The target is the probable chemoreceptor glutamine deamidase CheD from a Planctomycetota bacterium.

Target sequence: MAGLDFAKEGQLLETLLGSCVGIVLWDRARKHGALAHIMLSDSAGRSGSVGKYADTAIPAMIQQLRSWGSLPSDLVSKIAGGATMFGSRTANDVGEKNIQAVRAHLKRFGVRIVAEHIGGTQGRVIRFNPADGSVQVTIARNVVAVL

Starting binder sequence: PTYAEEFLAGFARYMREYSPAEVLFHLFEQFPVDTRPFFPDVPEDDPNGLLARIEALPEPEQRALIALVAGMIYARLRALDEEEAAEAEGEDGQ

This is the structural model for those sequences.
């Protein structure tokens, strides 16, 4: 529930990303999906804050979408974020660790990543539309990509 | 450059390029800063809720909180710089 957003056709999901990673899961046939904004790769057994960690957020997204009729094989993923905004040394490569964890968990569940917009030094806003699966990427109020 | 120096340069740049609300949000996001003392009603895994609460603050309060949070981060980075300098001296002493 907390920290994870779900949408059906007619709804949009949006989040502001800096060093964190946004994970979109999309069911093309059913035109619904989910967006998670994860901050860390590994919960280390902590309870609560399911959406904060890659290892807990991804299973929770898949479980909810399964309750809407989607199997993992019905889903594709698009990911964005992982910027280093306030100096490369201060980022401590959190974004790279998160991306690696996201790839590993999605592979484990059989969900293919079909598009990415990651890294760099600028924050971005993503907007996910379940109707067509598009993920619009905006930097400094300019659309720079559609995933 | 030291951790603290790199942080200040990035901070100065992004204060010019982003709104105060965006800067504050990105500081919380990039660094492990506990947001609960500032926004106790926002769950830790609700970044959209956090941004909404930041945006609801008047800009002077956003800027005051930026100064507080950036100061906290800077102090931690200076401590890390001191640890790294001490480790380098120990290695040279071998």
């Amino acid at each position: 529930m907390a920290g994870l957003d779900f949408a059906k056709e007619g709804q949009l999901l949006e989040t502001l990303l800096g060093s964190c990673v946004g994970i979109v899961l999309w069911d093309r046939a059913r035109k619904h999906g989910a967006l998670a904004h994860i901050m860390l790769s590994d919960s280390a057994g902590r309870s609560g804050s399911v959406g904060k960690y890659a290892d807990t957020a991804i299973p929770a997204m898949i479980q909810q979408l399964r309750s809407w009729g989607s199997l993992p094989s019905d889903l594709v993923s698009k990911i964005a974020g992982g910027a280093t905004m306030f100096g490369s040394r201060t980022a401590n490569d959190v974004g790279e660790k998160n991306i690696q964890a996201v790839r590993a968990h999605l592979k484990r569940f059989g969900v293919r990543i079909v598009a990415e917009h990651i890294g760099g030094t600028q924050g971005r806003v993503i907007r996910f539309n379940p109707a067509d699966g598009s993920v619009q990427v905006t930097i400094a109020r300019n659309v720079v990509a559609v995933l | 450059p030291t951790y603290a120096e790199e942080f200040l340069a990035g901070f100065a740049r992004y204060m010019r390029e982003y709104s105060p609300a965006e800067v504050l949000f990105h500081l919380f996001e990039q660094f492990p800063v506990d947001t609960r003392p500032f926004f106790p009603d926002v769950p830790e895994d609700d970044p959209n809720g956090l941004l909404a609460r930041i945006e609801a603050l008047p800009e002077p309060e956003q800027r005051a909180l930026i100064a507080l949070v950036a100061g906290m981060i800077y102090a931690r980075l200076r401590a890390l710089d001191e640890e790294e300098a001490a480790e380098a001296e120990g290695e040279d002493g071998q």

All structures and binding effects here come from computation, not from measurement.

## Trial 1: H26F+Q30A

In the binder's second helix, His26 lies against target Leu16, Met85 and Phe86. Gln30 touches target Ser19 and Phe86 and hydrogen-bonds to Thr90 and the backbone of Met85 and Phe86. What does H26F+Q30A do to predicted affinity?

It raises it greatly, and the variant becomes the parent sequence. Phe26 keeps the histidine's partners and adds target Gly18 and Gly123, while Ala30 touches only Phe86. This greasy patch probably prefers nonpolar cover even at the cost of hydrogen bonds, though neither edit can be credited alone.

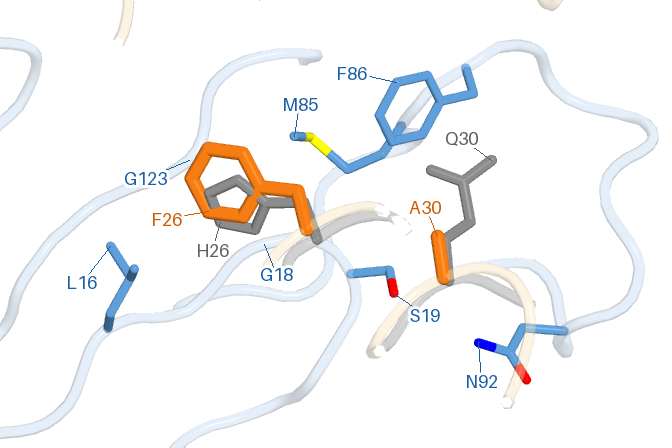
H26F+Q30A near target Leu16, Met85 and Phe86, with old side chains gray, new ones orange and target residues blue. In every panel, a dashed line is a polar contact in that particular model; the text follows the consensus of the predictions, so the two can differ.

## Trial 2: Y18L

Binder Tyr18, in the loop after the first helix, touches target Gly123 and hydrogen-bonds to its backbone. Is the Y18L variant expected to bind worse?

Yes, far worse, and it is dropped. No reliable binding arrangement emerges. Leucine lacks both the ring and the hydroxyl, so it probably cannot reach and hold Gly123.

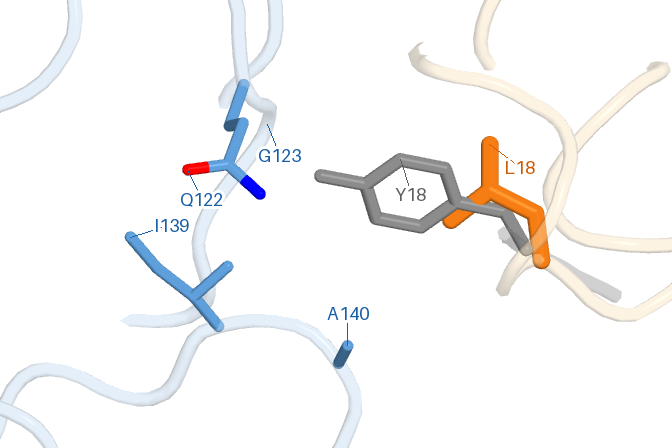
Y18L overlaid on the earlier pose, near target Gln122 and Gly123.

## Trial 3: F26V+A30S

Binder Phe26 covers the patch around target Leu16, Met85 and Phe86, and Ala30 adjoins that phenylalanine. How does F26V+A30S stack up against the parent sequence on predicted binding?

Far behind it, so both edits are discarded. The variant has no dependable placement on the target. Valine may leave the patch underfilled, and serine may put a hydroxyl in nonpolar surroundings.

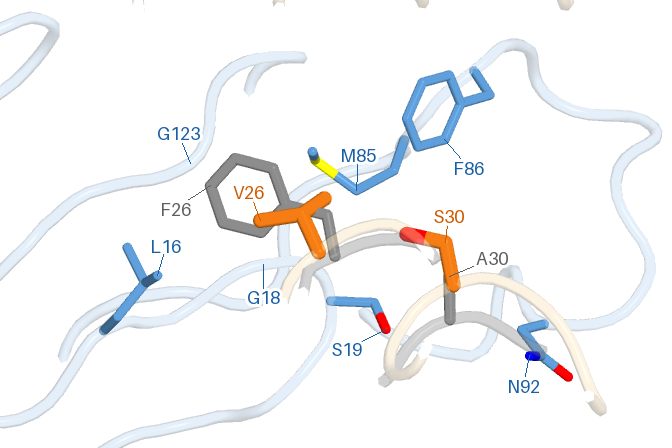
F26V+A30S near target Leu16, Met85 and Phe86.

## Trial 4: L27D+D45S

Binder Leu27, in the second helix, rests on target Phe86, and loop residue Asp45 grazes target Ala2, Gly3 and Ser49. Is the binder improved by L27D+D45S?

It appears not: predicted binding worsens, and the parent sequence stays. Ser45 hydrogen-bonds to target Gly3 and Ser49, but Asp27 hardly reaches Phe86. Trading hydrophobic contact for a charge beside that ring likely outweighs the gains in the loop.

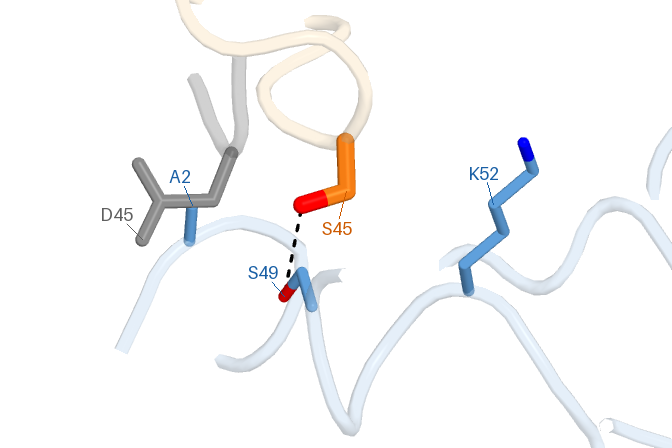
D45S near target Ala2, Ser49 and Lys52.

## Trial 5: F7Y+L27V

Binder Phe7, in the first helix, and Leu27 both contact target Phe86. Where does F7Y+L27V stand relative to the parent sequence in modelled binding?

Level with it, and the edits are not kept. Tyr7 and Val27 both still meet target Phe86. These positions seem to tolerate changes in size that preserve a hydrophobic surface.

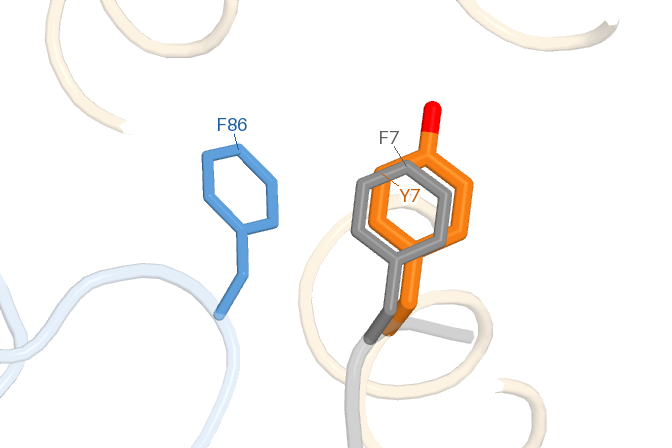
F7Y beside target Phe86.

## Trial 6: Y14Q

Binder Tyr14, in the first helix, lies along target Met85 and Phe86 and hydrogen-bonds to the backbone of Thr121. What does Y14Q do to computed affinity?

It lowers it sharply, and the edit is rejected. The bound position becomes uncertain. Glutamine can donate a hydrogen bond, but may be too short to cover the hydrophobic pair and also reach target Thr121.

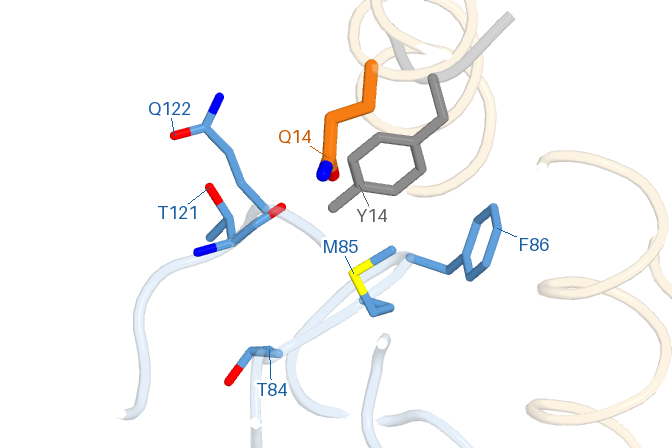
Y14Q overlaid on the earlier pose, near target Met85, Phe86 and Thr121.

## Trial 7: D45T+N48D

Binder Asp45 only brushes the target, while Asn48, in the third helix, hydrogen-bonds to the backbone of target Glu14. Is D45T+N48D predicted to bind worse?

Yes, worse, so the parent sequence stands. Thr45 settles against target Ser49 and Lys52. Asp48 hydrogen-bonds to target Thr15 instead of Glu14 and sits close to Asp5, where repulsion between like charges is a plausible cost.

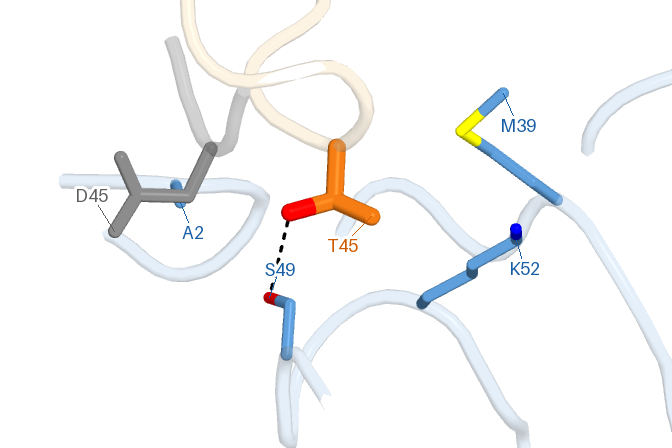
D45T near target Ser49 and Lys52.

## Trial 8: Y18R+R76F

Binder Tyr18 holds the backbone of target Gly123, whereas Arg76, in the fourth helix, has no consistent target partner. How does Y18R+R76F compare with the parent sequence on expected binding?

It falls far behind and is set aside. No trustworthy complex is predicted. Losing Tyr18 is the likelier cause, given trial 2, although Phe76 could also disturb the binder.

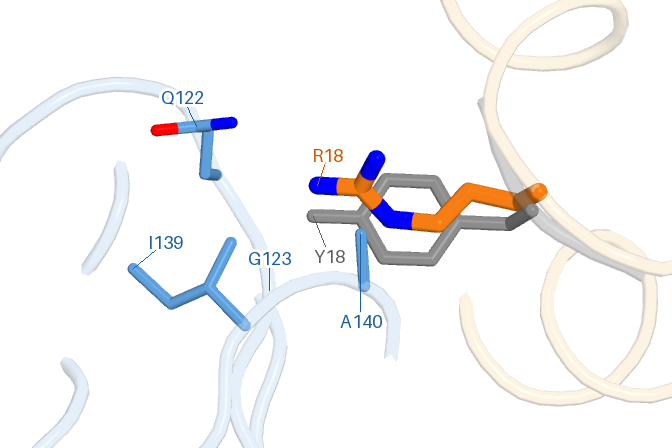
Y18R overlaid on the earlier pose, near target Gln122 and Gly123.

## Trial 9: E6R+P47D

Binder Glu6, in the first helix, touches target Gly87 and Arg89 and hydrogen-bonds to the backbone of Ser88. Pro47, in the third helix, meets target Ala2, Gly3 and His37. Does E6R+P47D improve the binder?

Apparently not: predicted binding is far worse, and neither edit stays. Arg6 makes only glancing contact, perhaps repelled by target Arg89, which also loses its hydrogen bond to binder Pro1. Asp47 hydrogen-bonds to target His37 and touches Met39, but gives up Ala2 and Gly3.

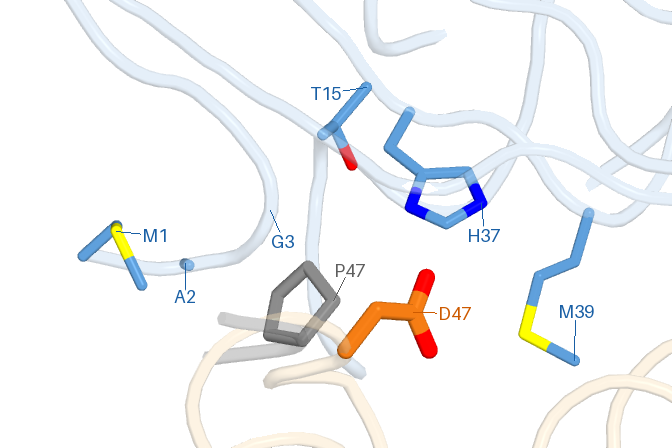
P47D near target Ala2, Gly3, His37 and Met39.

## Trial 10: Y14K+P32D

Binder Tyr14 spans target Met85, Phe86 and Thr121, and Pro32, just past the second helix, touches target Met39 and Asn92. Where does Y14K+P32D stand against the parent sequence in predicted binding?

Ahead of it, and both edits are carried forward. Lys14 still lies along target Met85 and Phe86 and hydrogen-bonds to the backbone of Met85 and Thr121. Its long carbon chain and terminal donor may supply the reach glutamine lacks. Asp32 keeps target Met39 and forms a salt bridge with Lys52. Either edit, or both, could account for the gain.

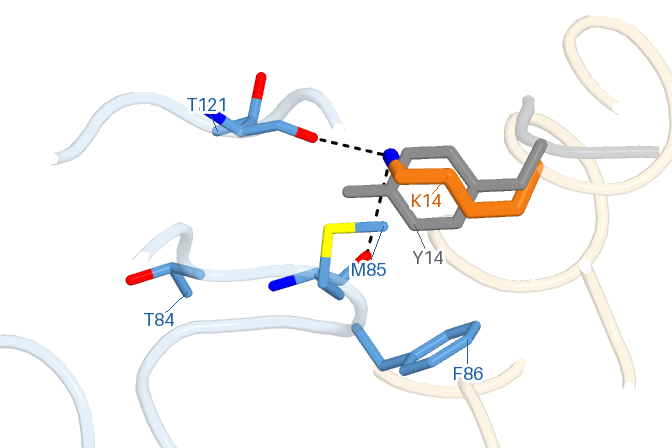
Y14K near target Met85, Phe86 and Thr121.

## Trial 11: E55R

Binder Glu55, in the third helix, makes no lasting contact with the target. What does E55R do to modelled affinity?

It raises it, and Arg55 joins the parent sequence. The arginine has no steady partner either, and binder Tyr18 keeps its hydrogen bond to target Gly123 but loses close packing there. The contacts do not explain the gain.

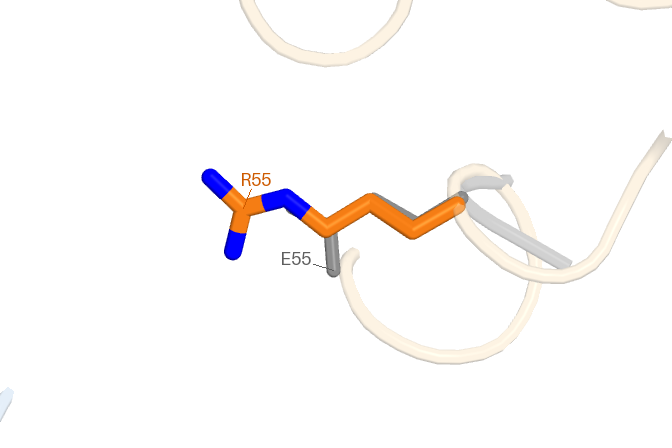
E55R, with no target residue close enough to be drawn.

## Trial 12: E6Y+N48K

Binder Glu6 hydrogen-bonds to the backbone of target Ser88 and Arg89, and Asn48 to that of target Glu14. Is E6Y+N48K expected to bind worse?

Yes, worse, and it is not adopted. Tyr6 touches target Gly87 and Arg89 without hydrogen bonding, while Lys48 merely skims Asp5 and Glu14. The lost backbone bonds probably matter, and a lysine near acidic target residues does not appear to compensate.

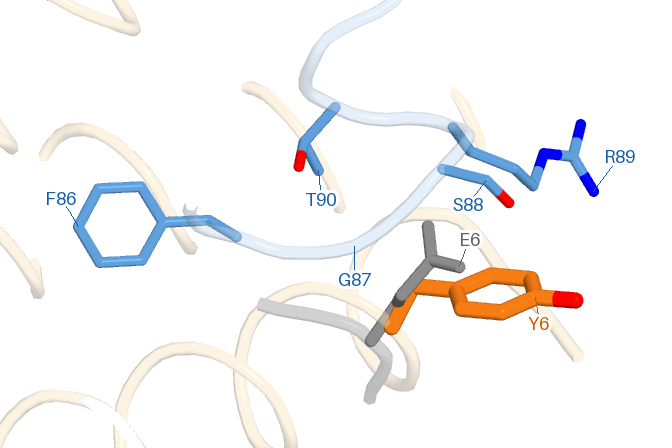
E6Y near target Gly87, Ser88 and Arg89.

## Trial 13: Y3D+G10Q

In the binder's first helix, Tyr3 leans on target Arg89, and Gly10 scarcely touches target Met85 and Phe86. How does Y3D+G10Q stack up against the parent sequence on computed binding?

Roughly level, so nothing is carried forward. Asp3 forms a salt bridge with target Arg89, and Gln10 reaches Phe86. However, binder Pro1 and Glu6 lose their hold on that arginine, so gains and losses may cancel.

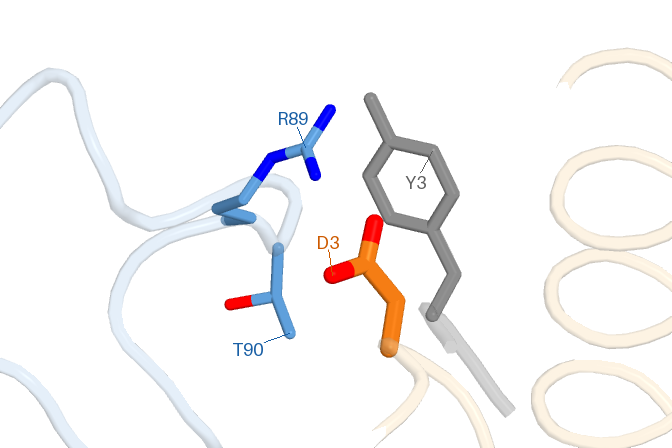
Y3D near target Arg89 and Thr90.

## Trial 14: Y3N+G10A

Binder Tyr3 again starts against target Arg89, with Gly10 at the fringe of target Met85 and Phe86. Is the binder improved by Y3N+G10A?

It appears not: predicted binding holds steady, and the parent sequence remains. Asn3 maintains contact with target Arg89, and Ala10 meets Phe86. Together with trial 13, this suggests that both positions are permissive.

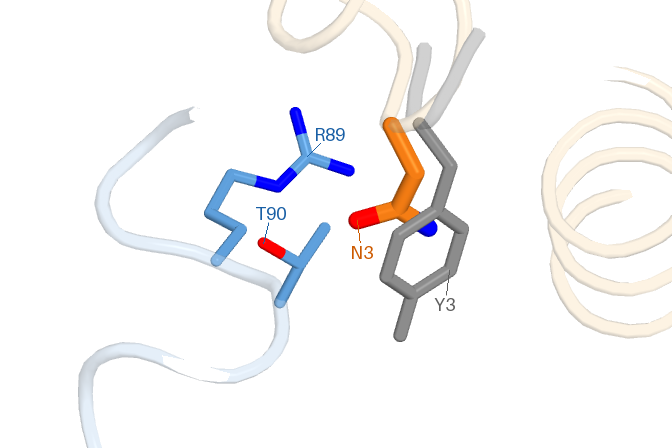
Y3N near target Arg89 and Thr90.

## Trial 15: F7Q+Y18F

Binder Phe7 sits against target Phe86, and Tyr18 hydrogen-bonds to the backbone of target Gly123. Where does F7Q+Y18F stand relative to the parent sequence in expected binding?

Behind it, and the pair is dropped. Phe18 touches target Gln122 and Gly123 but has no hydroxyl to bond with. Gln7 still meets target Phe86 and hydrogen-bonds to the backbone of Gly87, while binder Pro1 and Glu6 lose contacts nearby. Either the missing hydroxyl at 18 or the missing ring at 7 could be responsible.

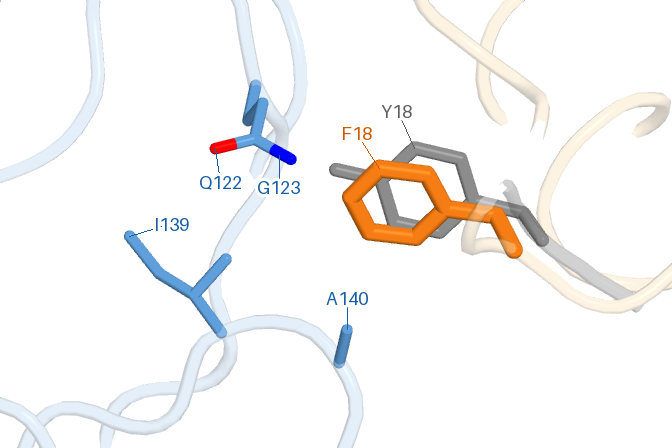
Y18F near target Gln122 and Gly123.

## Trial 16: Y18L+E29D

Binder Tyr18 bonds to target Gly123. Glu29, in the second helix, hydrogen-bonds to target His37 and the backbone of Gly18, Ser19 and Cys20. What does Y18L+E29D do to predicted affinity?

It lowers it, and the parent sequence is retained. Leu18 finds no stable partner. Asp29 keeps the bond to target His37 but, one carbon shorter, apparently cannot reach the loop backbone. Since Y18L is already costly alone in trial 2, the share due to Asp29 is unclear.

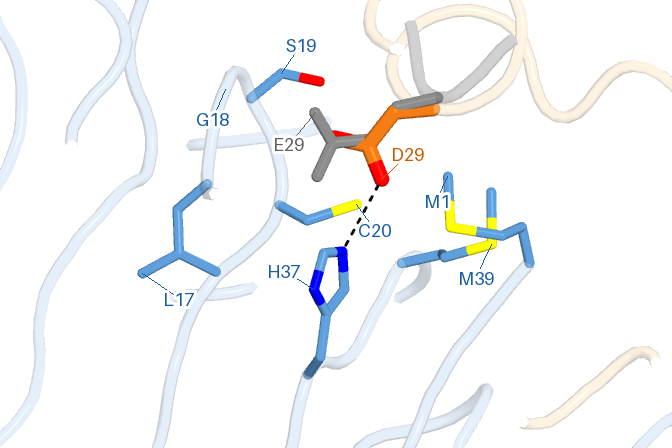
E29D near target Gly18, Ser19, Cys20 and His37.

## Trial 17: F25V+E29N

Binder Phe25, in the second helix, contacts target Met1, Leu16 and His37, while Glu29 bonds to His37 and the target's Gly18 to Cys20 loop. Is F25V+E29N predicted to bind worse?

Yes, worse, and both edits are discarded. Val25 retains only target Leu16, and Asn29 touches Cys20 with none of the glutamate's hydrogen bonds. Both replacements are probably too short for the sites they inherit.

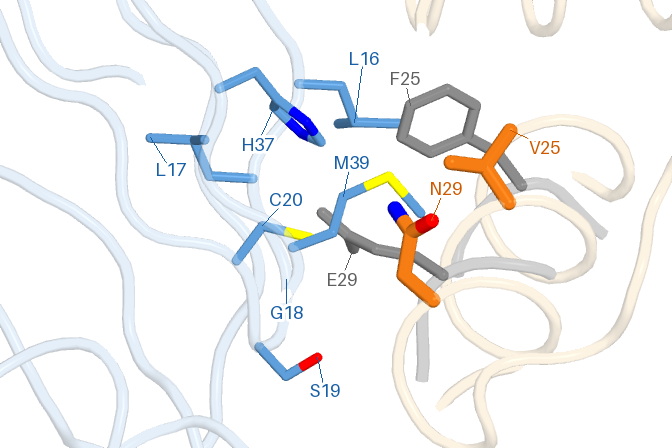
F25V+E29N near target Leu16, Cys20 and His37.

## What the target wants

The best design carries Y14K+H26F+Q30A+P32D+E55R. It is predicted to bind far better than the start, with a confidently modelled interface.

Final binder sequence: PTYAEEFLAGFARKMREYSPAEVLFFLFEAFDVDTRPFFPDVPEDDPNGLLARIRALPEPEQRALIALVAGMIYARLRALDEEEAAEAEGEDGQ

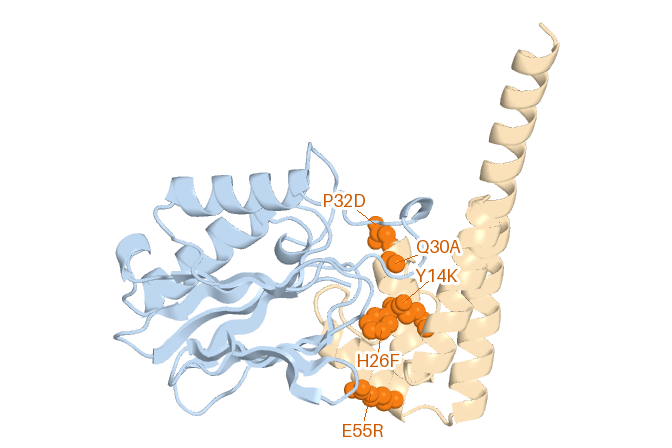
The whole final complex, with the target pale blue, the binder pale orange and side chains that differ from the start as orange spheres.

The predictions favor hydrophobic cover over target Leu16, Met85 and Phe86. Binder Phe26 paired with a small Ala30 forms its center, surrounded by Phe7, Phe11, Phe25, Leu27 and Phe31. Tyrosine at binder position 7 with valine at 27 is tolerated.

Around this patch, they favor side chains that reach the target's backbone: lysine or tyrosine at binder position 14 for Thr121, Tyr18 for Gly123, Glu29 for Gly18 to Cys20, Glu6 for Ser88 and Arg89, and Asn48 for Glu14. Binder Asp32 complements target Lys52, and Arg55 is favored for reasons the contacts do not reveal. Binder positions 3 and 10 allow variety.

The predictions argue against replacing binder Tyr18 or putting glutamine at 14. With less certainty, because these edits come in pairs, they also disfavor shortening binder residues 25, 26 or 29, putting a charge at 27, and placing like charges beside target Arg89 or Asp5.